Antibody variants against a dephospho-CoA kinase

The target is GTP-dependent dephospho-CoA kinase from Pyrobaculum arsenaticum, whose residues appear without a prefix: MTCYKLSRRRDLFAFPYPLTVWRDPPRSVEVVRDFVESYDIRHIYTVGDVVTRNFLEYGLAPTSVAVDEKTRRGIKVEGLGLYKRVIRVNNPPGYITEEAWAAVEEAVEGGVLIKVDGEEDMLSLAFIKLAPPRSVVAYGHYLGALVAIPVDWYRDSILRLFNYLEQCQQKA

The starting antibody Fv, with heavy (H:) and light (L:) chains each numbered sequentially, is: VH: EVQLLESGGDLVQPGGSLRLSCAASGFTFSSYAMSWVRQAPGKGLEWVSAISGSGGTTYYADSVKGRFTISRDNSQNTLYLQMNSLRVEDTAVYICAKDWTNFYGYFDYWGQGTLVTVSS VL: DIQMTQSPSSLSASVGDRVTITCRASQGIRSWLAWFQQKPGKAPKSLISAASHLEDKVPTQFSGSGSGTDFTLTISSLQPEDFATYYCQQYEDYPITFGGGTKVEIK

Here is the predicted structure of the unmutated complex.
């Protein structure tokens, strides 16, 4: 059973883990691109509509993406049509549901657009857990920075956050 | 609609030079790595070279290192292959391929190719 | 370098036949394998990515399986338009490498 909910130490989930880029786009994406190219990163996963739009627009196409179905109606993300495999999941705030976890298992192989009914932000942890070597997982920090996690360097540190999640009850 | 259109293939003598072009449309060109793949007459596919979306990183097959240079002009949505010191074994259809992302290695779209013939 | 060994190099089959093509990698490539179809004088067409994921608008008689080193493309019931050459390609690491191809001909 793979379903989690946030229980305690919310402050640790909001910590600006490396690499945190305190620059506006396009400069924020350029910093990540320079890193990706310098360290032979092969897989890029974005979580969130703004991050995904910025990566697609400013020259660093993600391998797979996760976006919110209830995203503000004024946000348009060019290039999503190139993701031919679309998976829709329900994911309440503070959860990584079983269906969301399964969608990320597929998405790490590439070519997937995950559309989330609910909130997608916790899926970044699933991507960090499940991504192959030479991957970066990128998401927005609530204070406006771009966070880009190179999993080869920081996966184990970030996965300690699972100690502060509870496993959800799934129906028998 | 993604489109890739190669041009510049020609008949050249051994030791000669040739520059191939690939015009791209239907996607944000600078966001994706690009590759050249070649196919000798009656033979299989051989990857030749790749370049990152920004143009800052390149890879080459051992058979072409030092002789071929991949480049791109993101303002013109065009990929290039400069081929120098051409040999008879470089005779092939040269095909432009779009990477799924930035050096992912899976090519989701291919051009139709341009023929390069190297003979005396 | 990761060598891809594809077999058979050619086969003859009739419409309606089940066709199986294999591809073996010289080292583990997990599921990072693609299959392409190429008809004479045409560009390669993507059929399958990630060993088993059917690409958009690819007919359902095509399927892929395998992981690690051994991979299979299956055409469950060969159609007239399926006579072509098929290539596998690994994308675990550079240099990108292809299998030698399998030519499927009408019997």
């Amino acid at each position: 059973m793979t379903c989690y909910k946030l229980s305690r130490r919310r402050d640790l989930f909001a910590f600006p883990y490396p690499l945190t880029v305190w620059r506006d786009p396009p400069r924020s994406v350029e910093v990540v691109r320079d890193f990706v190219e310098s360290y032979d990163i092969r897989h890029i996963y974005t979580v969130g509509d703004v991050v995904t739009r910025n990566f697609l627009e400013y020259g660093l196409a993600p391998t797979s993406v996760a976006v919110d179905e209830k995203t503000r109606r004024g946000i348009k993300v060019e290039g999503l049509g190139l993701y031919k495999r679309v998976i829709r999941v329900n994911n309440p705030p503070g959860y990584i549901t079983e269906e969301a976890w399964a969608a990320v298992e597929e998405a790490v192989e590439g070519g997937v657009l995950i559309k989330v009914d609910g909130e997608e932000d916790m899926l970044s942890l699933a991507f960090i857990k499940l991504a192959p070597p030479r991957s970066v997982v990128a998401y927005g920090h609530y204070l406006g920075a771009l966070v880009a996690i190179p999993v080869d360097w920081y996966r184990d540190s970030i996965l300690r956050l699972f100690n502060y999640l509870e496993q959800c009850q799934q129906k028998a | 609609e993604v489109q890739l259109l190669e041009s510049g293939g020609d008949l050249v003598q051994p030791g000669g030079s040739l520059r191939l072009s690939c015009a791209a449309s239907g996607f944000t060109f600078s966001s994706y790595a690009m590759s050249w793949v070649r196919q000798a007459p009656g033979k299989g596919l051989e990857w030749v070279s790749a370049i990152s979306g920004s143009g800052g990183t390149t890879y080459y097959a051992d058979s072409v290192k030092g002789r071929f240079t991949i480049s791109r002009d993101n303002s013109q949505n065009t990929l290039y292959l400069q081929m120098n010191s051409l040999r008879v074994e470089d005779t092939a259809v040269y095909i432009c391929a779009k990477d799924w992302t930035n050096f992912y290695g899976y090519f989701d779209y291919w051009g139709q190719g341009t023929l390069v013939t190297v003979s005396s | 370098d990761i060598q891809m060994t594809q077999s058979p190099s050619s086969l003859s089959a009739s419409v309606g036949d089940r066709v199986t093509i294999t591809c073996r990698a010289s080292q583990g490539i997990r599921s990072w394998l693609a299959w392409f179809q190429q008809k004479p004088g045409k560009a390669p067409k993507s059929l399958i990515s990630a060993a088993s994921h059917l690409e958009d608008k690819v007919p359902t008689q095509f399927s892929g399986s395998g992981s690690g080193t051994d991979f299979t493309l299956t055409i469950s019931s060969l159609q007239p338009e399926d006579f072509a050459t098929y290539y596998c390609q690994q994308y675990e690491d550079y240099p990108i490498t292809f299998g030698g191809g399998t030519k499927v001909e009408i019997k």

All structures and changes in binding here are computed predictions, not measurements.

Would H:N102K count as an affinity-maturing swap? No, it sharply erodes predicted affinity. In CDR-H3, H:N102 only grazes target E37, R42 and L60, and with lysine the complex cannot be placed reliably. A long, positive side chain may be unwelcome between R42 and hydrophobic L60. The starting design remains the parent, the best design so far.

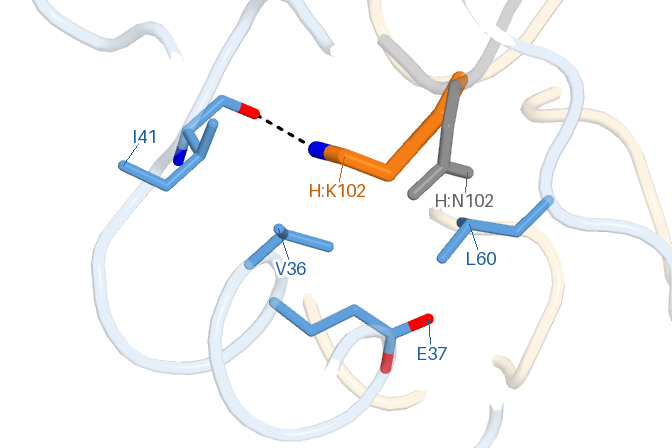
H:N102K is shown with target V36, E37, I41 and L60, with the old side chain gray, the new one orange and target residues blue. Each close-up shows one of several predicted models, with close polar atoms joined by dashes; only those that persist from model to model count as bonds in the text.

What does H:S31I do to predicted binding? Nothing much. Serine and isoleucine at this CDR-H1 position both rest against target G59. Elsewhere, L:R30 and L:S31 gain contacts with P132 and E109 respectively, while L:H53 loses its hydrogen bond to R85. The parent stays.

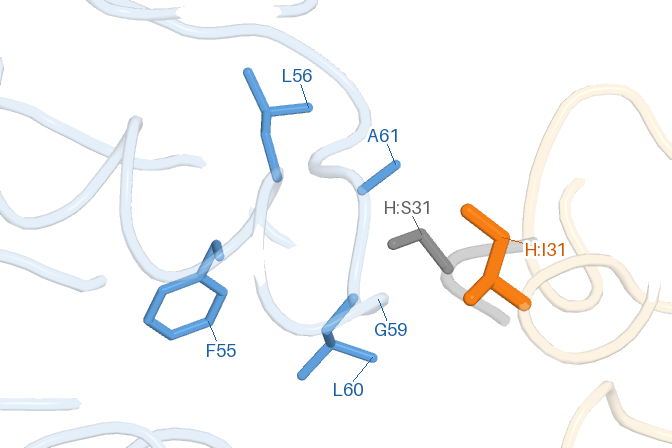
H:S31I is shown with target F55, L56, G59, L60 and A61.

What is the call on H:N102F: keep, cut or indifferent? Indifferent; predicted binding is about flat. Phenylalanine replaces asparagine's glancing contacts with packing against target V36, E37 and L60, but neighboring H:T101 loses contact with A61. A ring evidently fits, though its gain may be offset next door. The swap is not carried forward.

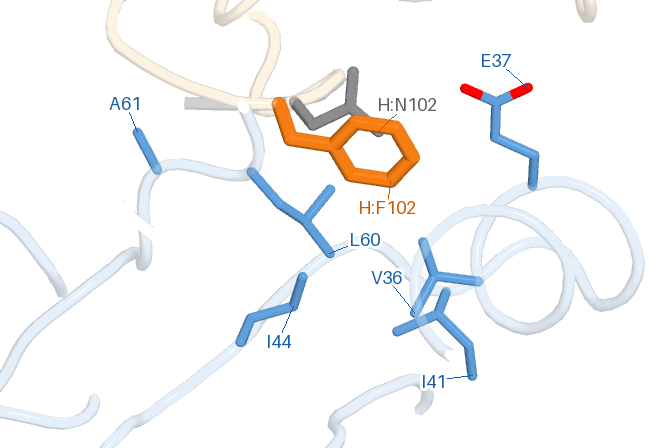
H:N102F is shown with target V36, E37, I41, I44, L60 and A61.

Does H:N102H improve complementarity with the target? Yes, predicted binding improves. Where asparagine makes only faint contact, histidine lies against V36 and L60 and hydrogen-bonds to the backbone of I41. A compact ring with a polar edge seems to suit both the hydrophobic side chains and the nearby backbone, which phenylalanine's ring cannot bond to in this way. This mutant becomes the parent.

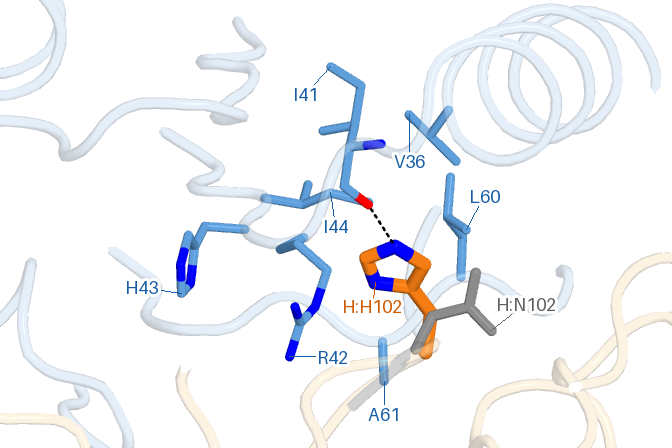
H:N102H is shown with target V36, I41, R42, I44 and L60.

Would the L:H53A mutant lose grip on the target? Yes, its grip is predicted to loosen. The CDR-L2 histidine hydrogen-bonds to target R85, whereas alanine sits against K84. The antibody shifts, gaining heavy-chain contacts with R33, E37 and G59 but losing others, including the H:H102 bond to I41 and H:W100 packing against G111. A polar side chain here may help hold the orientation. The parent is retained.

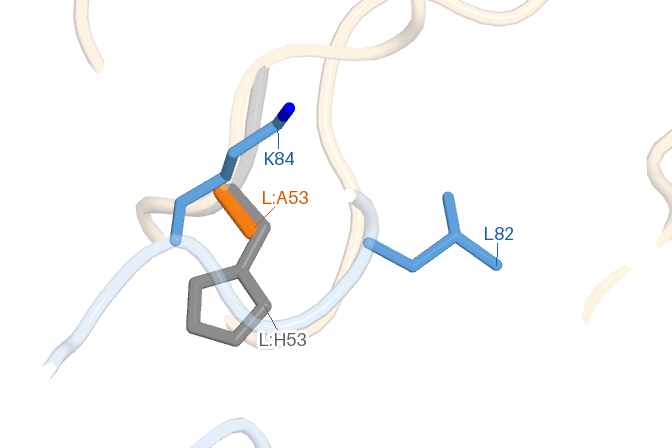
L:H53A is shown with target L82 and K84, with the old binder laid onto the new pose.

What is the net effect of giving the parent H:T57Q/H:H102K? A large loss in predicted binding. In the parent, H:T57 of CDR-H2 brushes E37, while H:H102 engages V36, L60 and the I41 backbone. The mutant has no dependable bound arrangement. Lysine is the likelier cause, given its earlier result alone, but glutamine's share is unknown. Neither swap is kept.

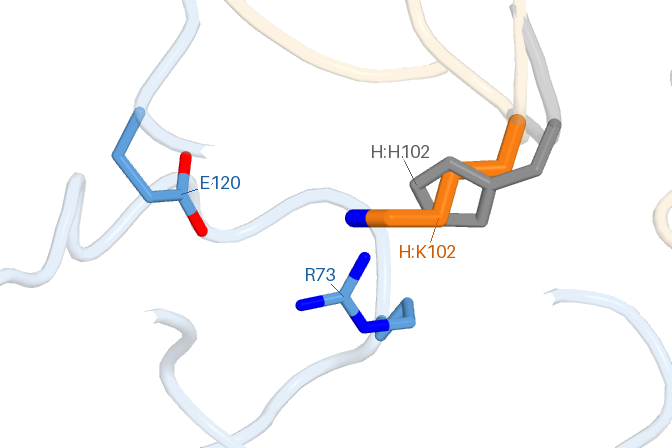
H:H102K is shown with target R73 and E120, with the old binder laid onto the new pose.

Would H:F27Y/H:T57E mature affinity? No, predicted affinity falls steeply. H:F27, early in the first heavy-chain loop, has no stable target contact, and H:T57 just reaches E37. The mutant's placement is too uncertain for new contacts to be read. Glutamate may be repelled by target E37 and D40, though the two swaps are not separated. The parent stands.

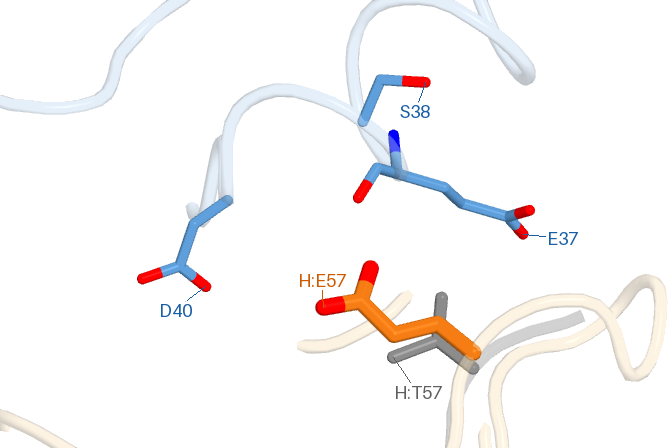
H:T57E is shown with target E37, S38 and D40.

What is the predicted effect of H:T57K/L:S49Y on binding? Positive. Lysine reaches farther than threonine, lying along E37 and hydrogen-bonding to its backbone. In the light-chain framework, L:S49 has no lasting contact, while tyrosine skims R85, E109 and G110. Positive charge plausibly suits the acidic patch around E37, but the gain belongs to the pair. Both swaps join H:N102H in the parent.

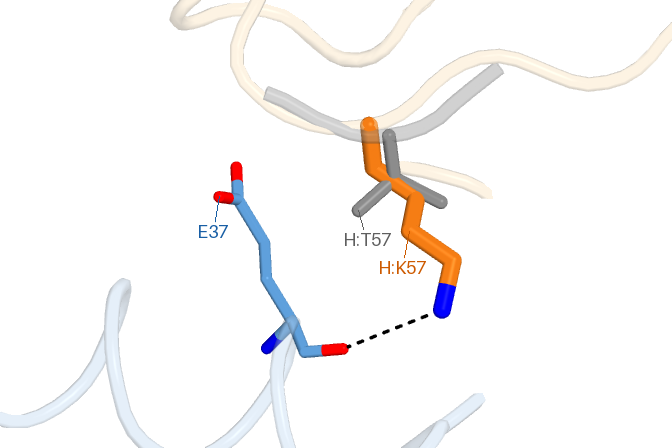
H:T57K is shown with target E37.

Keep, cut or indifferent: which fits L:Y49E? Indifferent; modelled binding hardly moves. Of tyrosine's faint contacts, glutamate retains only R85. H:W100 gains packing against T63, L82 and Y83, while H:S31 loses hydrogen bonds to the backbone of L56, G59 and A61. These changes may cancel, and the tyrosine ring appears dispensable in this setting. The parent keeps L:Y49.

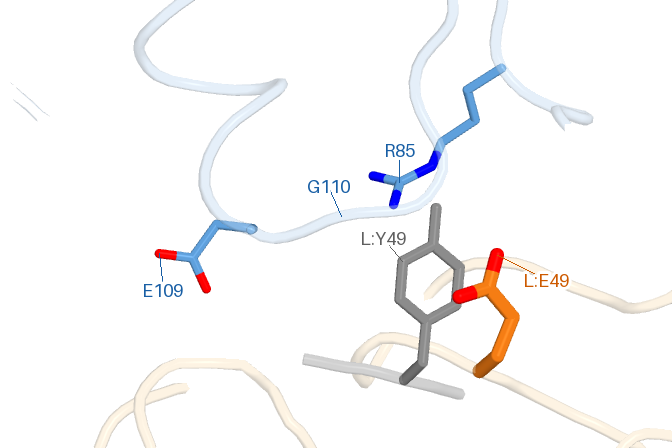
L:Y49E is shown with target R85, E109 and G110.

Does H:T101W make the interface more complementary? No, predicted binding worsens. The CDR-H3 threonine rests on P62 and T63, and tryptophan also covers A61, L82, Y83 and G111. However, H:S31 loses its bonds to the backbone of L56, G59 and A61. The bulky ring may buy its extra contact by disturbing the neighboring loop's fit. The swap is dropped.

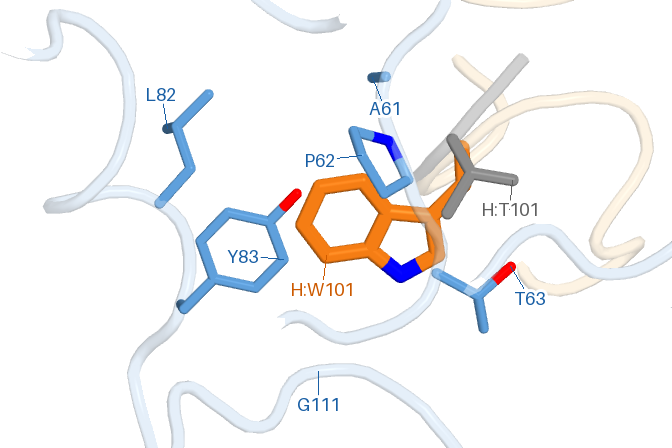
H:T101W is shown with target A61, P62, T63, L82, Y83 and G111.

If the H:T101S mutant were made, would it lose grip? No, its grip is predicted to tighten greatly. Serine lies against A61 instead of P62 and T63. Next door, H:W100 leaves G110, settles against L82 and Y83, and hydrogen-bonds to the T63 backbone. Removing threonine's methyl group may let the loop seat better, outweighing the lost bonds from H:H102 to I41 and from the H:Y104 backbone to R42. This mutant becomes the parent.

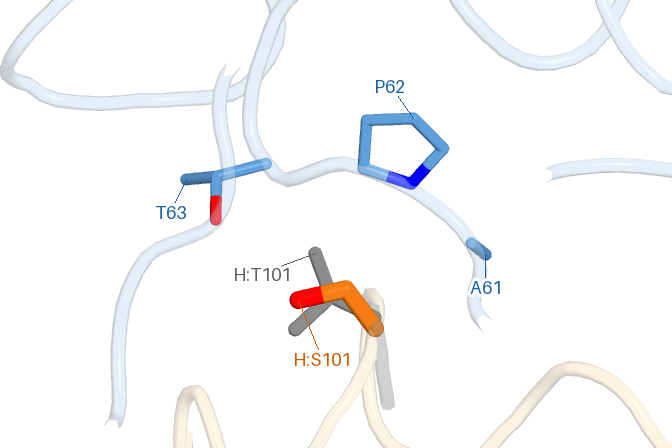
H:T101S is shown with target A61, P62 and T63.

What is the net result of H:Y104L/L:D93Q? A loss in predicted binding. In CDR-H3, H:Y104 lies against target H43, T63 and G110 and bonds to the E109 backbone, whereas leucine offers only a bond from its own backbone to R42. In CDR-L3, L:D93 forms salt bridges with R42 and R134, while glutamine merely grazes R42. Removing a like charge near D40 apparently does not compensate, and either swap could be responsible. The parent is unchanged.

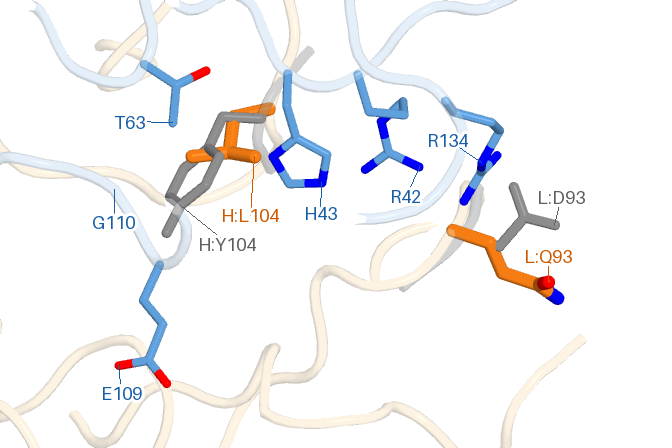
H:Y104L/L:D93Q is shown with target R42, H43, T63, E109, G110 and R134.

Is H:T28W/L:H53D an affinity-maturing change? No, predicted affinity stays about level. In the first heavy-chain loop, tryptophan turns threonine's slight contacts with L56, E57 and E78 into packing and bonds to the E78 backbone. L:D53 stays against R85 and trades histidine's hydrogen bond to E109 for a salt bridge with R85. However, it lies near target E106, and H:E1 now approaches E78, so repulsion may offset the gains. Neither swap is adopted.

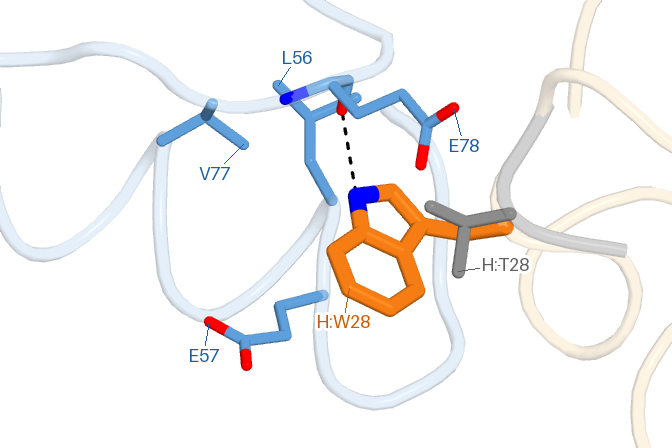
H:T28W is shown with target L56, E57, V77 and E78.

How does L:W32N/L:Y49D affect predicted binding? Negatively, and by a wide margin. In CDR-L1, L:W32 covers target H43, E109 and P132, while asparagine scarcely reaches E109. L:Y49 bonds to the G110 backbone in this parent, but aspartate finds no stable partner. H:S31 also loses its bonds to the target backbone, and a new salt bridge from H:K57 to D40 does not rescue the mutant. Since glutamate is tolerated at L:49 in an earlier parent, losing tryptophan is the likelier cause, though it is not isolated. The parent stays.

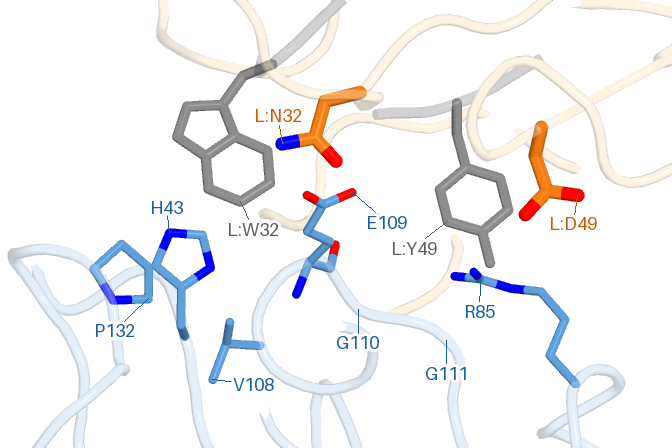
L:W32N/L:Y49D is shown with target H43, R85, E109, G110 and P132.

The best design overall carries H:T57K/H:T101S/H:N102H/L:S49Y and is predicted to bind far better than the start, with a confidently modelled interface: VH: EVQLLESGGDLVQPGGSLRLSCAASGFTFSSYAMSWVRQAPGKGLEWVSAISGSGGKTYYADSVKGRFTISRDNSQNTLYLQMNSLRVEDTAVYICAKDWSHFYGYFDYWGQGTLVTVSS VL: DIQMTQSPSSLSASVGDRVTITCRASQGIRSWLAWFQQKPGKAPKSLIYAASHLEDKVPTQFSGSGSGTDFTLTISSLQPEDFATYYCQQYEDYPITFGGGTKVEIK

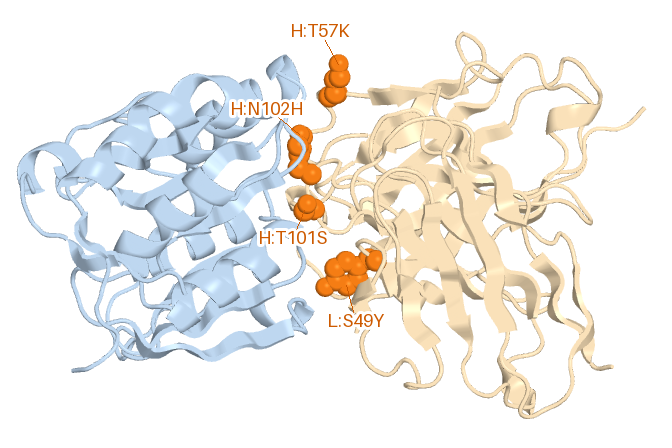
The final complex is shown with the target pale blue, the binder pale orange and the side chains that differ from the start as orange spheres.

Against this target, the predictions favor a CDR-H3 with a small residue between rings. Serine at H:101 does better than threonine or tryptophan, and accompanies packing of H:W100 against L82, Y83 and G111. Histidine is the best residue tried at H:102, where it ends up against V36, E37, I44 and L60, although its bond to I41 does not persist. Aromatic H:Y104 and L:W32 cover the surface around target H43 and E109, and acidic L:D93 pairs with R42 and R134, though the evidence for these three comes from paired swaps.

Around that core, the predictions favor polar side chains matched to the target's charges and exposed backbone. H:S52, H:S54, H:K57 and H:Y59 meet the acidic E37 and D40 patch, and L:53 suits a polar residue able to reach R85. H:31 and L:49 tolerate some variation. The changes to avoid are lysine at H:102, bulk at H:101, alanine at L:53 and, less certainly, an acid at H:57 or loss of the rings at H:104 and L:32. Added contact at one position need not improve predicted binding when its neighbors lose their fit.